Engineer: A tyrosine sits on one of the helices at this site, among loops carrying prolines, valines and polar residues. The target is a CoA-binding domain protein from Bacillota.

Its sequence is: MKGDLADFLQKKRWAVVGASRDPQKYGHRIYFQLKELGYEVYAVNPNCQKIDGDPCYPSLSALPVLPEVVNIVVPPQVAERVVEEAIRLGIKRIWLQPGTESSAALEAAEKAGIWVVYGQCVLLASKPEEG

The starting minibinder is: SKYFSEEEKKERKELFEKAKKKFSDEEMEEKAKEYIKDYFDGYEDLEEEFLKNIKKILGKESSGKKLLEYLLNGELSNMYFDELYNFIFKN

Analyst: All the structures here, and every verdict on whether binding rises, falls or holds, are computed rather than measured. Each mutant is compared with the template, meaning the best design so far.

Engineer: Binder D82, in helix 5, has no steady contact with the target. Would D82→E help or hurt?

Analyst: It is predicted to help, and E82 joins the template. The glutamate forms a hydrogen bond with target Y26. The charge is unchanged, so the extra methylene probably supplies the reach needed to meet the tyrosine.

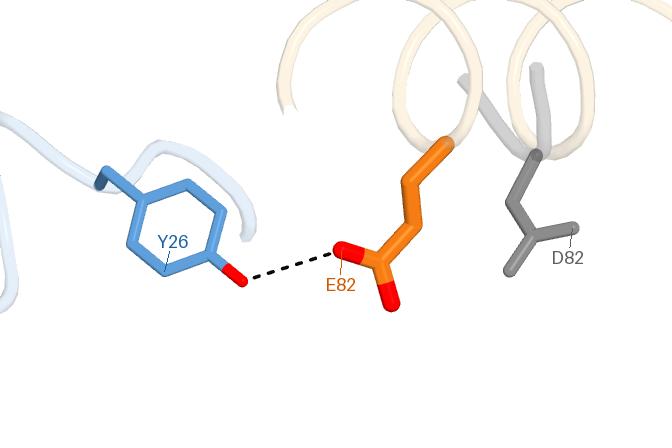
Binder D82→E beside target Y26, with the old side chain gray, the new one orange and the target blue. Here and below, any dashes link polar atoms that lie close in one sampled model; the text counts only contacts that most of the models share.

Engineer: Binder Y80, also in helix 5, rests against target P75 and hydrogen-bonds to the backbone of target V74. True or false: Y80→F boosts affinity.

Analyst: True, predicted affinity goes up, and F80 is carried forward. Its ring lies against target V74, P75 and T100. Elsewhere, binder D41 gains a salt bridge to target K25, binder E82 packs against target Y26, and binder E83 bonds to that tyrosine's backbone, while binder Y39 loses its hydrogen bond to target Q77. Removing the hydroxyl may let the ring settle better on this largely nonpolar patch.

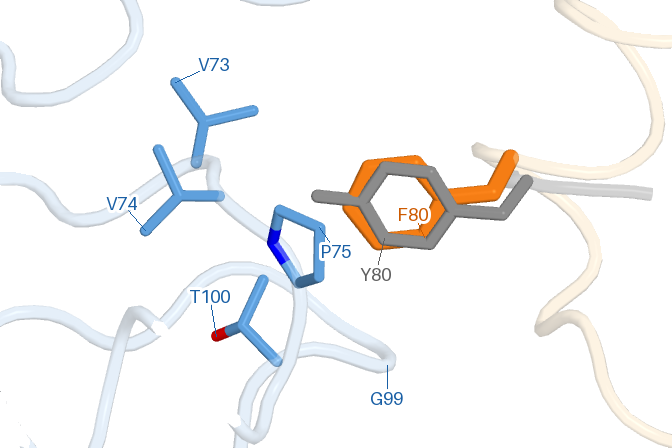
Binder Y80→F with target V73, V74, P75, G99 and T100.

Engineer: In helix 2, binder D38 makes a salt bridge and a backbone hydrogen bond with target K25, but lies near the like charge of target D22. Summarise the consequence of D38→N.

Analyst: Modelled binding is essentially unaltered, so D38 stays. The asparagine keeps the backbone bond and leans on target K25 without the salt bridge. Removing the charge plausibly cancels an attraction and a repulsion together.

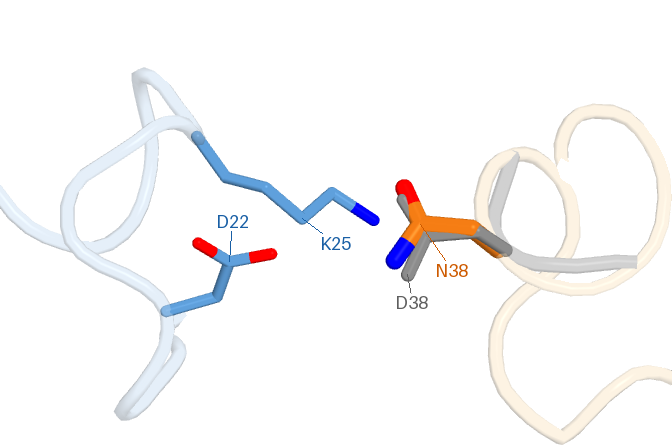
Binder D38→N with target D22 and K25.

Engineer: Binder M79, in helix 5, touches target Y26 and V73. What's the likely effect of M79→F?

Analyst: Likely a loss in binding, and the template keeps M79. Phenylalanine still meets target Y26 but misses V73, although binder Y39 regains its bond to target Q77. A flexible methionine can apparently reach both partners where a rigid ring cannot.

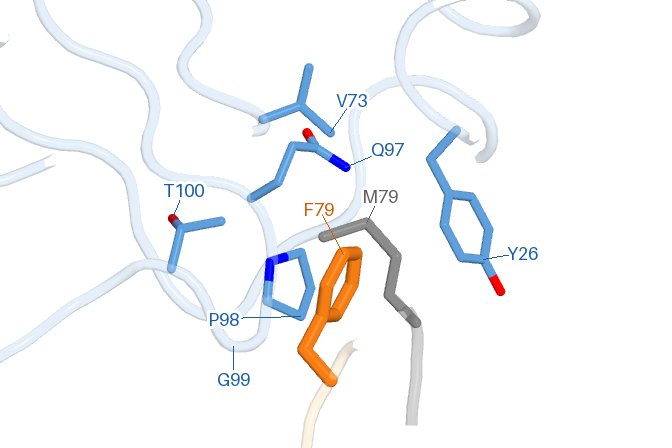
Binder M79→F with target Y26, V73 and Q97 through T100.

Engineer: Further along helix 5, binder N86 lies against target Q24 and hydrogen-bonds to it. Would N86→M help or hurt?

Analyst: Neither, really, in the prediction, so N86 remains. Methionine still touches target Q24 but has no hydrogen bond, and binder E82 stops packing against target Y26. The bond to target Q24 may be worth little, since water can satisfy such polar groups too.

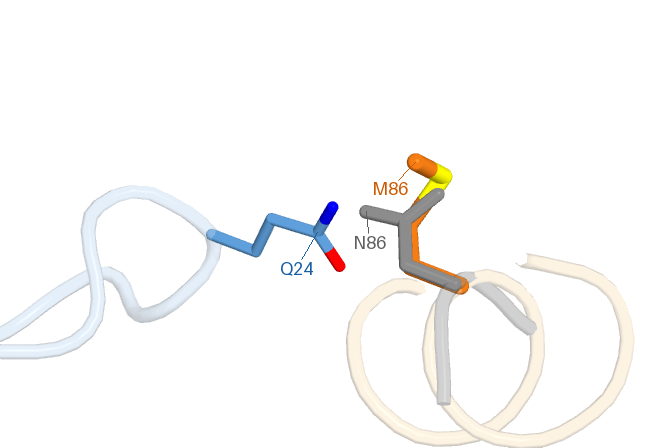
Binder N86→M with target Q24.

Engineer: Binder L46, in helix 3, sits against target V78 and R81. True or false: L46→N raises affinity.

Analyst: False; predicted affinity falls sharply, and L46 stays. The mutant cannot be placed reliably on the target, so its contacts are unknown. Leucine presumably covers the valine and the hydrocarbon stem of the arginine, a job that suits a polar amide poorly.

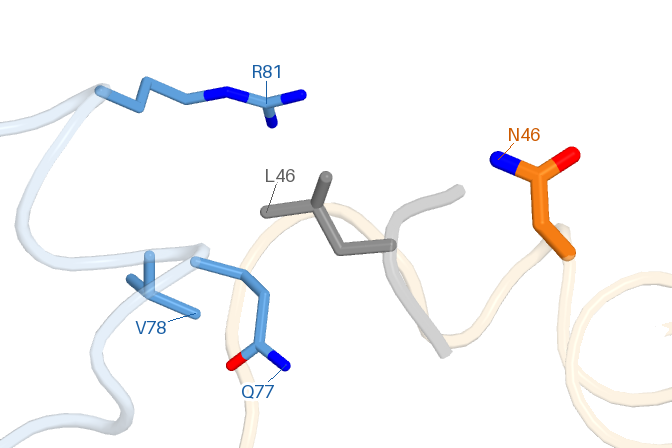
Binder L46→N, laid onto the template's pose, with target Q77, V78 and R81.

Engineer: Back to binder M79 and its contacts with target Y26 and V73. Sum up what M79→Y does to binding.

Analyst: Computed binding is greatly reduced, so methionine is retained. The tyrosine leaves both partners for target V74, P75 and T100, the patch that binder F80 occupies in the template. Binder F40 loses target Q77 and binder D41 loses its bridge to target K25, though binder Y39 bonds to target Q77. Both rings tried here fare worse, which suggests that aromatic bulk fits badly.

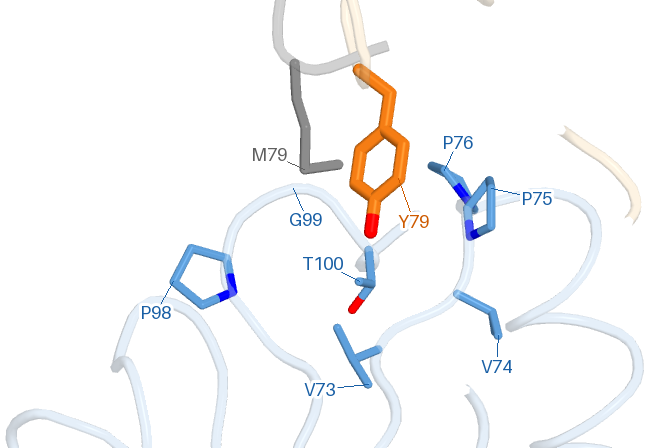
Binder M79→Y, with the old binder laid onto the new pose, near target residues including V73, V74, P75 and T100.

Engineer: Binder D45, in helix 3, forms a salt bridge with target R81. What's the likely effect of D45→G?

Analyst: A large loss in binding is expected, and D45 is kept. Glycine makes no lasting target contact. Binder L46 picks up target Q77, but binder D38 loses its backbone bond to target K25, and binder D41 its links to target K25 and N45. The missing charge pair probably matters, and glycine may also loosen the helix; this mutant cannot separate the two.

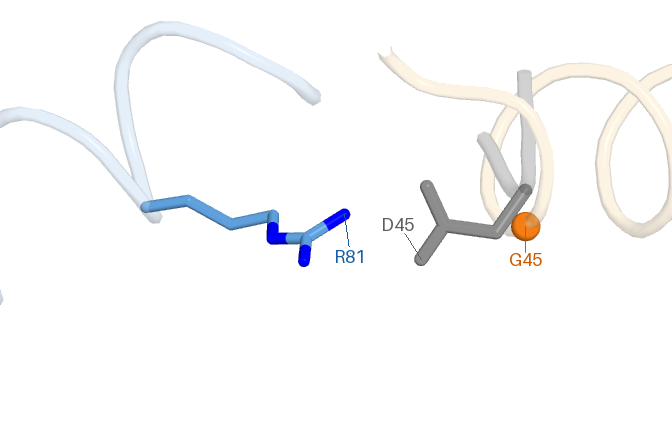
Binder D45→G with target R81.

Engineer: Binder F40, in helix 2, presses on target Q77 and V78. Does F40→L help or hurt?

Analyst: It hurts predicted binding, so F40 stays. Leucine reaches only target Q77. Binder D41 gains a backbone bond to target N47 but loses its links to target K25 and N45, and binder D38 loses its backbone bond to target K25. The smaller side chain seems unable to cover target V78, which may shift its neighbours.

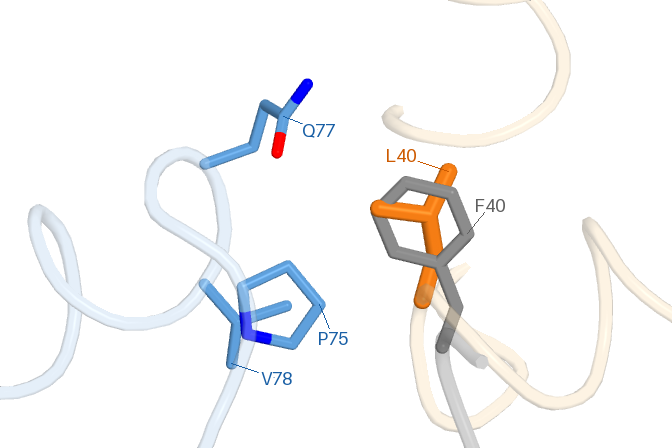
Binder F40→L with target P75, Q77 and V78.

Engineer: Binder F80 covers target V74, P75 and T100. True or false: F80→S strengthens binding.

Analyst: False; modelled affinity drops steeply, and the template is unchanged. No trustworthy bound arrangement emerges. A small polar serine would probably leave bare the nonpolar surface that the ring buries.

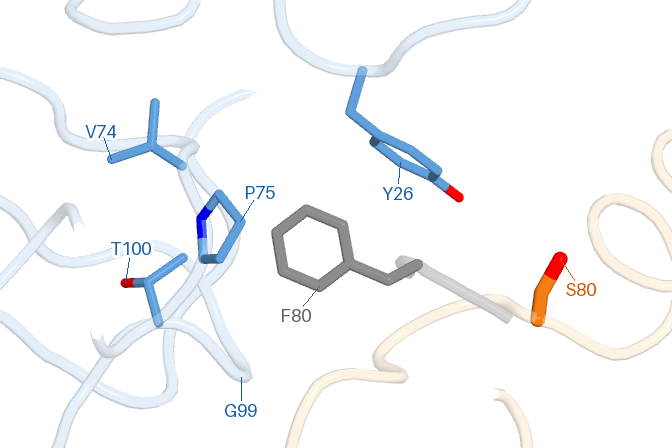
Binder F80→S, laid onto the template's pose, with target Y26, V74, P75, G99 and T100.

Engineer: Binder L15, in helix 1, makes no consistent contact with the target. Summarise the consequence of L15→V.

Analyst: Predicted binding is enhanced, and V15 enters the template. Valine has no steady target contact either, so the contacts don't explain the gain. A change in the binder's own packing is possible, but that is conjecture.

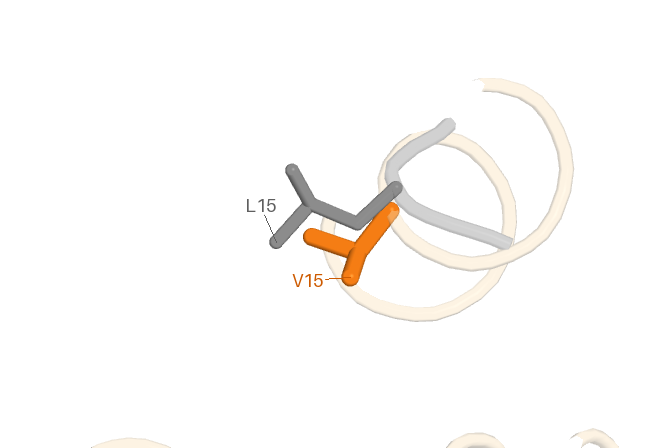
Binder L15→V, with no target residue close enough to be drawn.

Engineer: With V15 in place, binder F80 still lies on target V74, P75 and T100. What's the likely effect of F80→Y?

Analyst: Likely a loss in binding, so F80 remains. Tyrosine bonds to the backbone of target V74 and packs only against P75. Binder Y39 recovers its bond to target Q77, but binder D41 loses its bridge to target K25, and binder E82 and E83 stop packing against target Y26 and K25, respectively. As in the earlier comparison, the added hydrogen bonds seem not to repay the lost contacts.

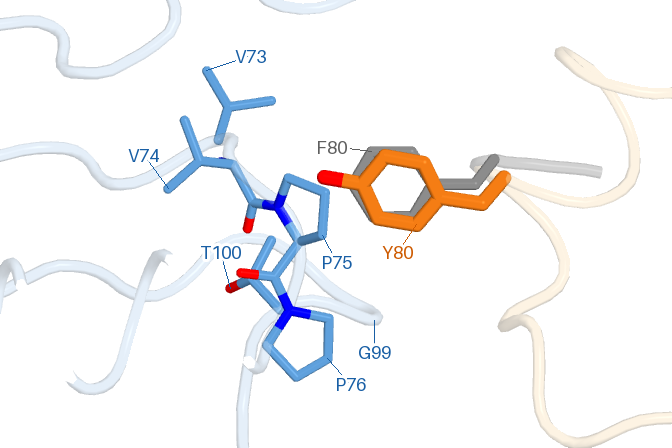
Binder F80→Y with target V73 through P76, G99 and T100.

Engineer: In this template, binder F40 touches target P75 as well as Q77 and V78. Would F40→L help or hurt here?

Analyst: It is again predicted to hurt, and F40 is retained. Leucine holds only target Q77. Binder D41 gains contacts with target P46 and N47, and binder L46 with target Q77. Binder D38 moves clear of target D22, but target K25 loses both its backbone bond with that residue and its bridge with binder D41. The ring's breadth appears useful in both backgrounds.

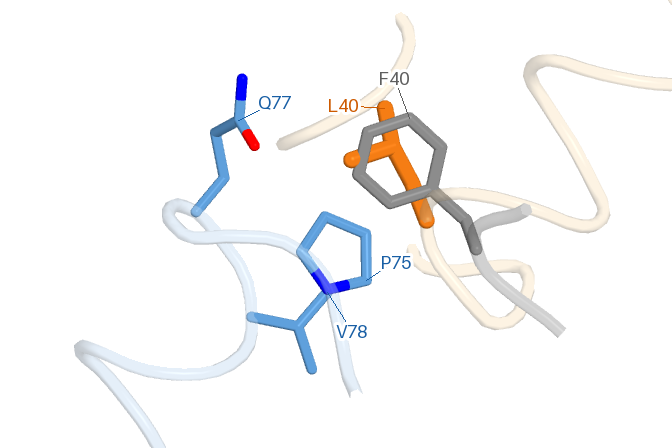
Binder F40→L beside target P75, Q77 and V78.

Engineer: Binder D38 now packs against target K25 alongside its salt bridge and backbone bond, and is still near target D22. True or false: D38→N boosts affinity here.

Analyst: False; computed affinity stays about level, and D38 is kept. Asparagine retains just the backbone bond to target K25. Lost attraction and relieved repulsion may again offset each other.

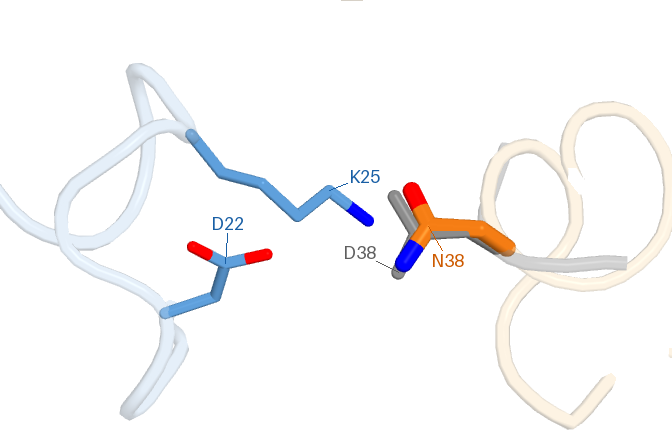
Binder D38→N beside target D22 and K25.

Engineer: Binder D41, in the loop between helices 2 and 3, has a salt bridge to target K25 and hydrogen bonds to target N45 and N47. Sum up the effect of D41→K.

Analyst: Reduced binding is predicted, so D41 stays. Lysine gives up those links and rests on target P46. Binder Y43 trades target P46 for R81, binder N86 touches target Q24, and binder D38 moves away from target D22 and loses its backbone bond to target K25. Lysine's side chain cannot accept hydrogen bonds and would repel target K25, which probably explains the loss.

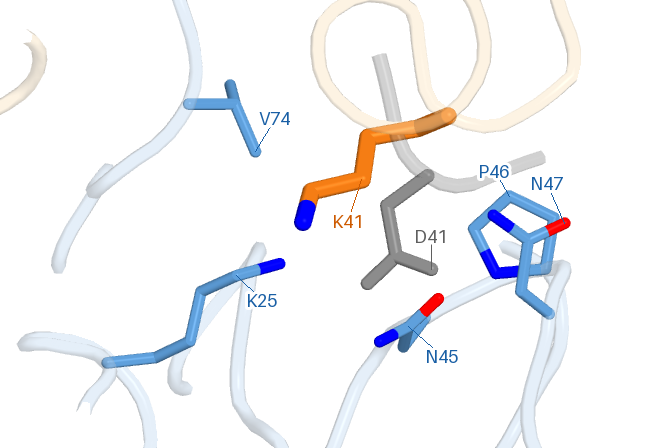
Binder D41→K with target K25, N45, P46, N47 and V74.

Engineer: In the same loop, binder G42 only grazes target P46 and N47. What's the likely effect of G42→T?

Analyst: Likely a large loss in binding, and G42 remains. The prediction finds no dependable placement for this mutant. There may be no room for a branched side chain, or the loop may need backbone angles that glycine adopts most easily.

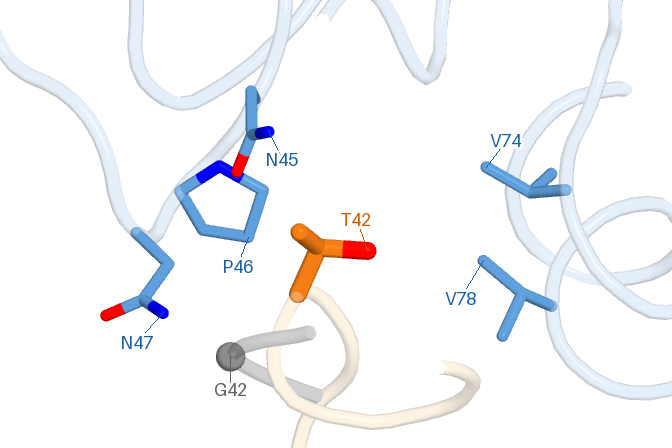
Binder G42→T, laid onto the template's pose, with target N45, P46, N47, V74 and V78.

Engineer: Which design comes out best overall?

Analyst: The one carrying L15→V, Y80→F and D82→E. It is predicted to bind far better than the start, and its interface is modelled with confidence.

Its sequence is: SKYFSEEEKKERKEVFEKAKKKFSDEEMEEKAKEYIKDYFDGYEDLEEEFLKNIKKILGKESSGKKLLEYLLNGELSNMFFEELYNFIFKN

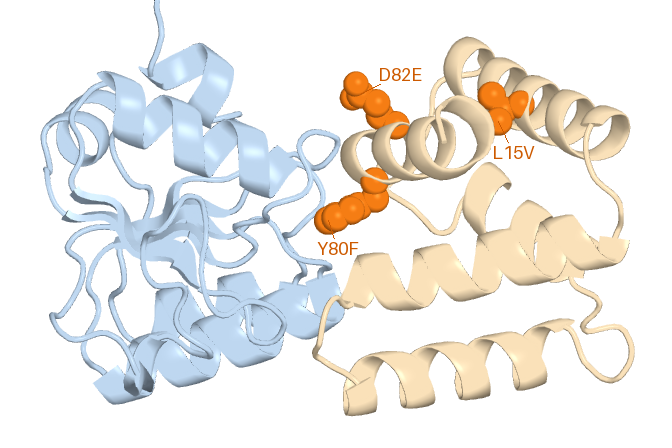
The whole final complex, with the target pale blue, the binder pale orange and the side chains that differ from the start as orange spheres.

Engineer: What does this target want from a binder?

Analyst: The predictions favor well-fitted nonpolar cover over the target's valines and prolines. That means binder F80 on target V74, P75 and T100, binder F40 across target P75, Q77 and V78, binder L46 on target V78 and R81, and a flexible binder M79 against target Y26 and V73. Binder Y39 and Y43 add packing, though neither is tested by mutation.

Around that core they favor acidic side chains: binder D41 for target K25, N45 and N47, binder D45 for target R81, and binder E82 for target Y26. They also prefer glycine at binder position 42 and, for unclear reasons, valine at 15, while asparagine at 38 or methionine at 86 makes little difference.

On the binder, they argue against shrinking F40, putting small polar residues at 46 or 80, placing rings at 79, reversing the charge at 41, using glycine at 45, or trading the fit of F80 for a tyrosine's hydrogen bond.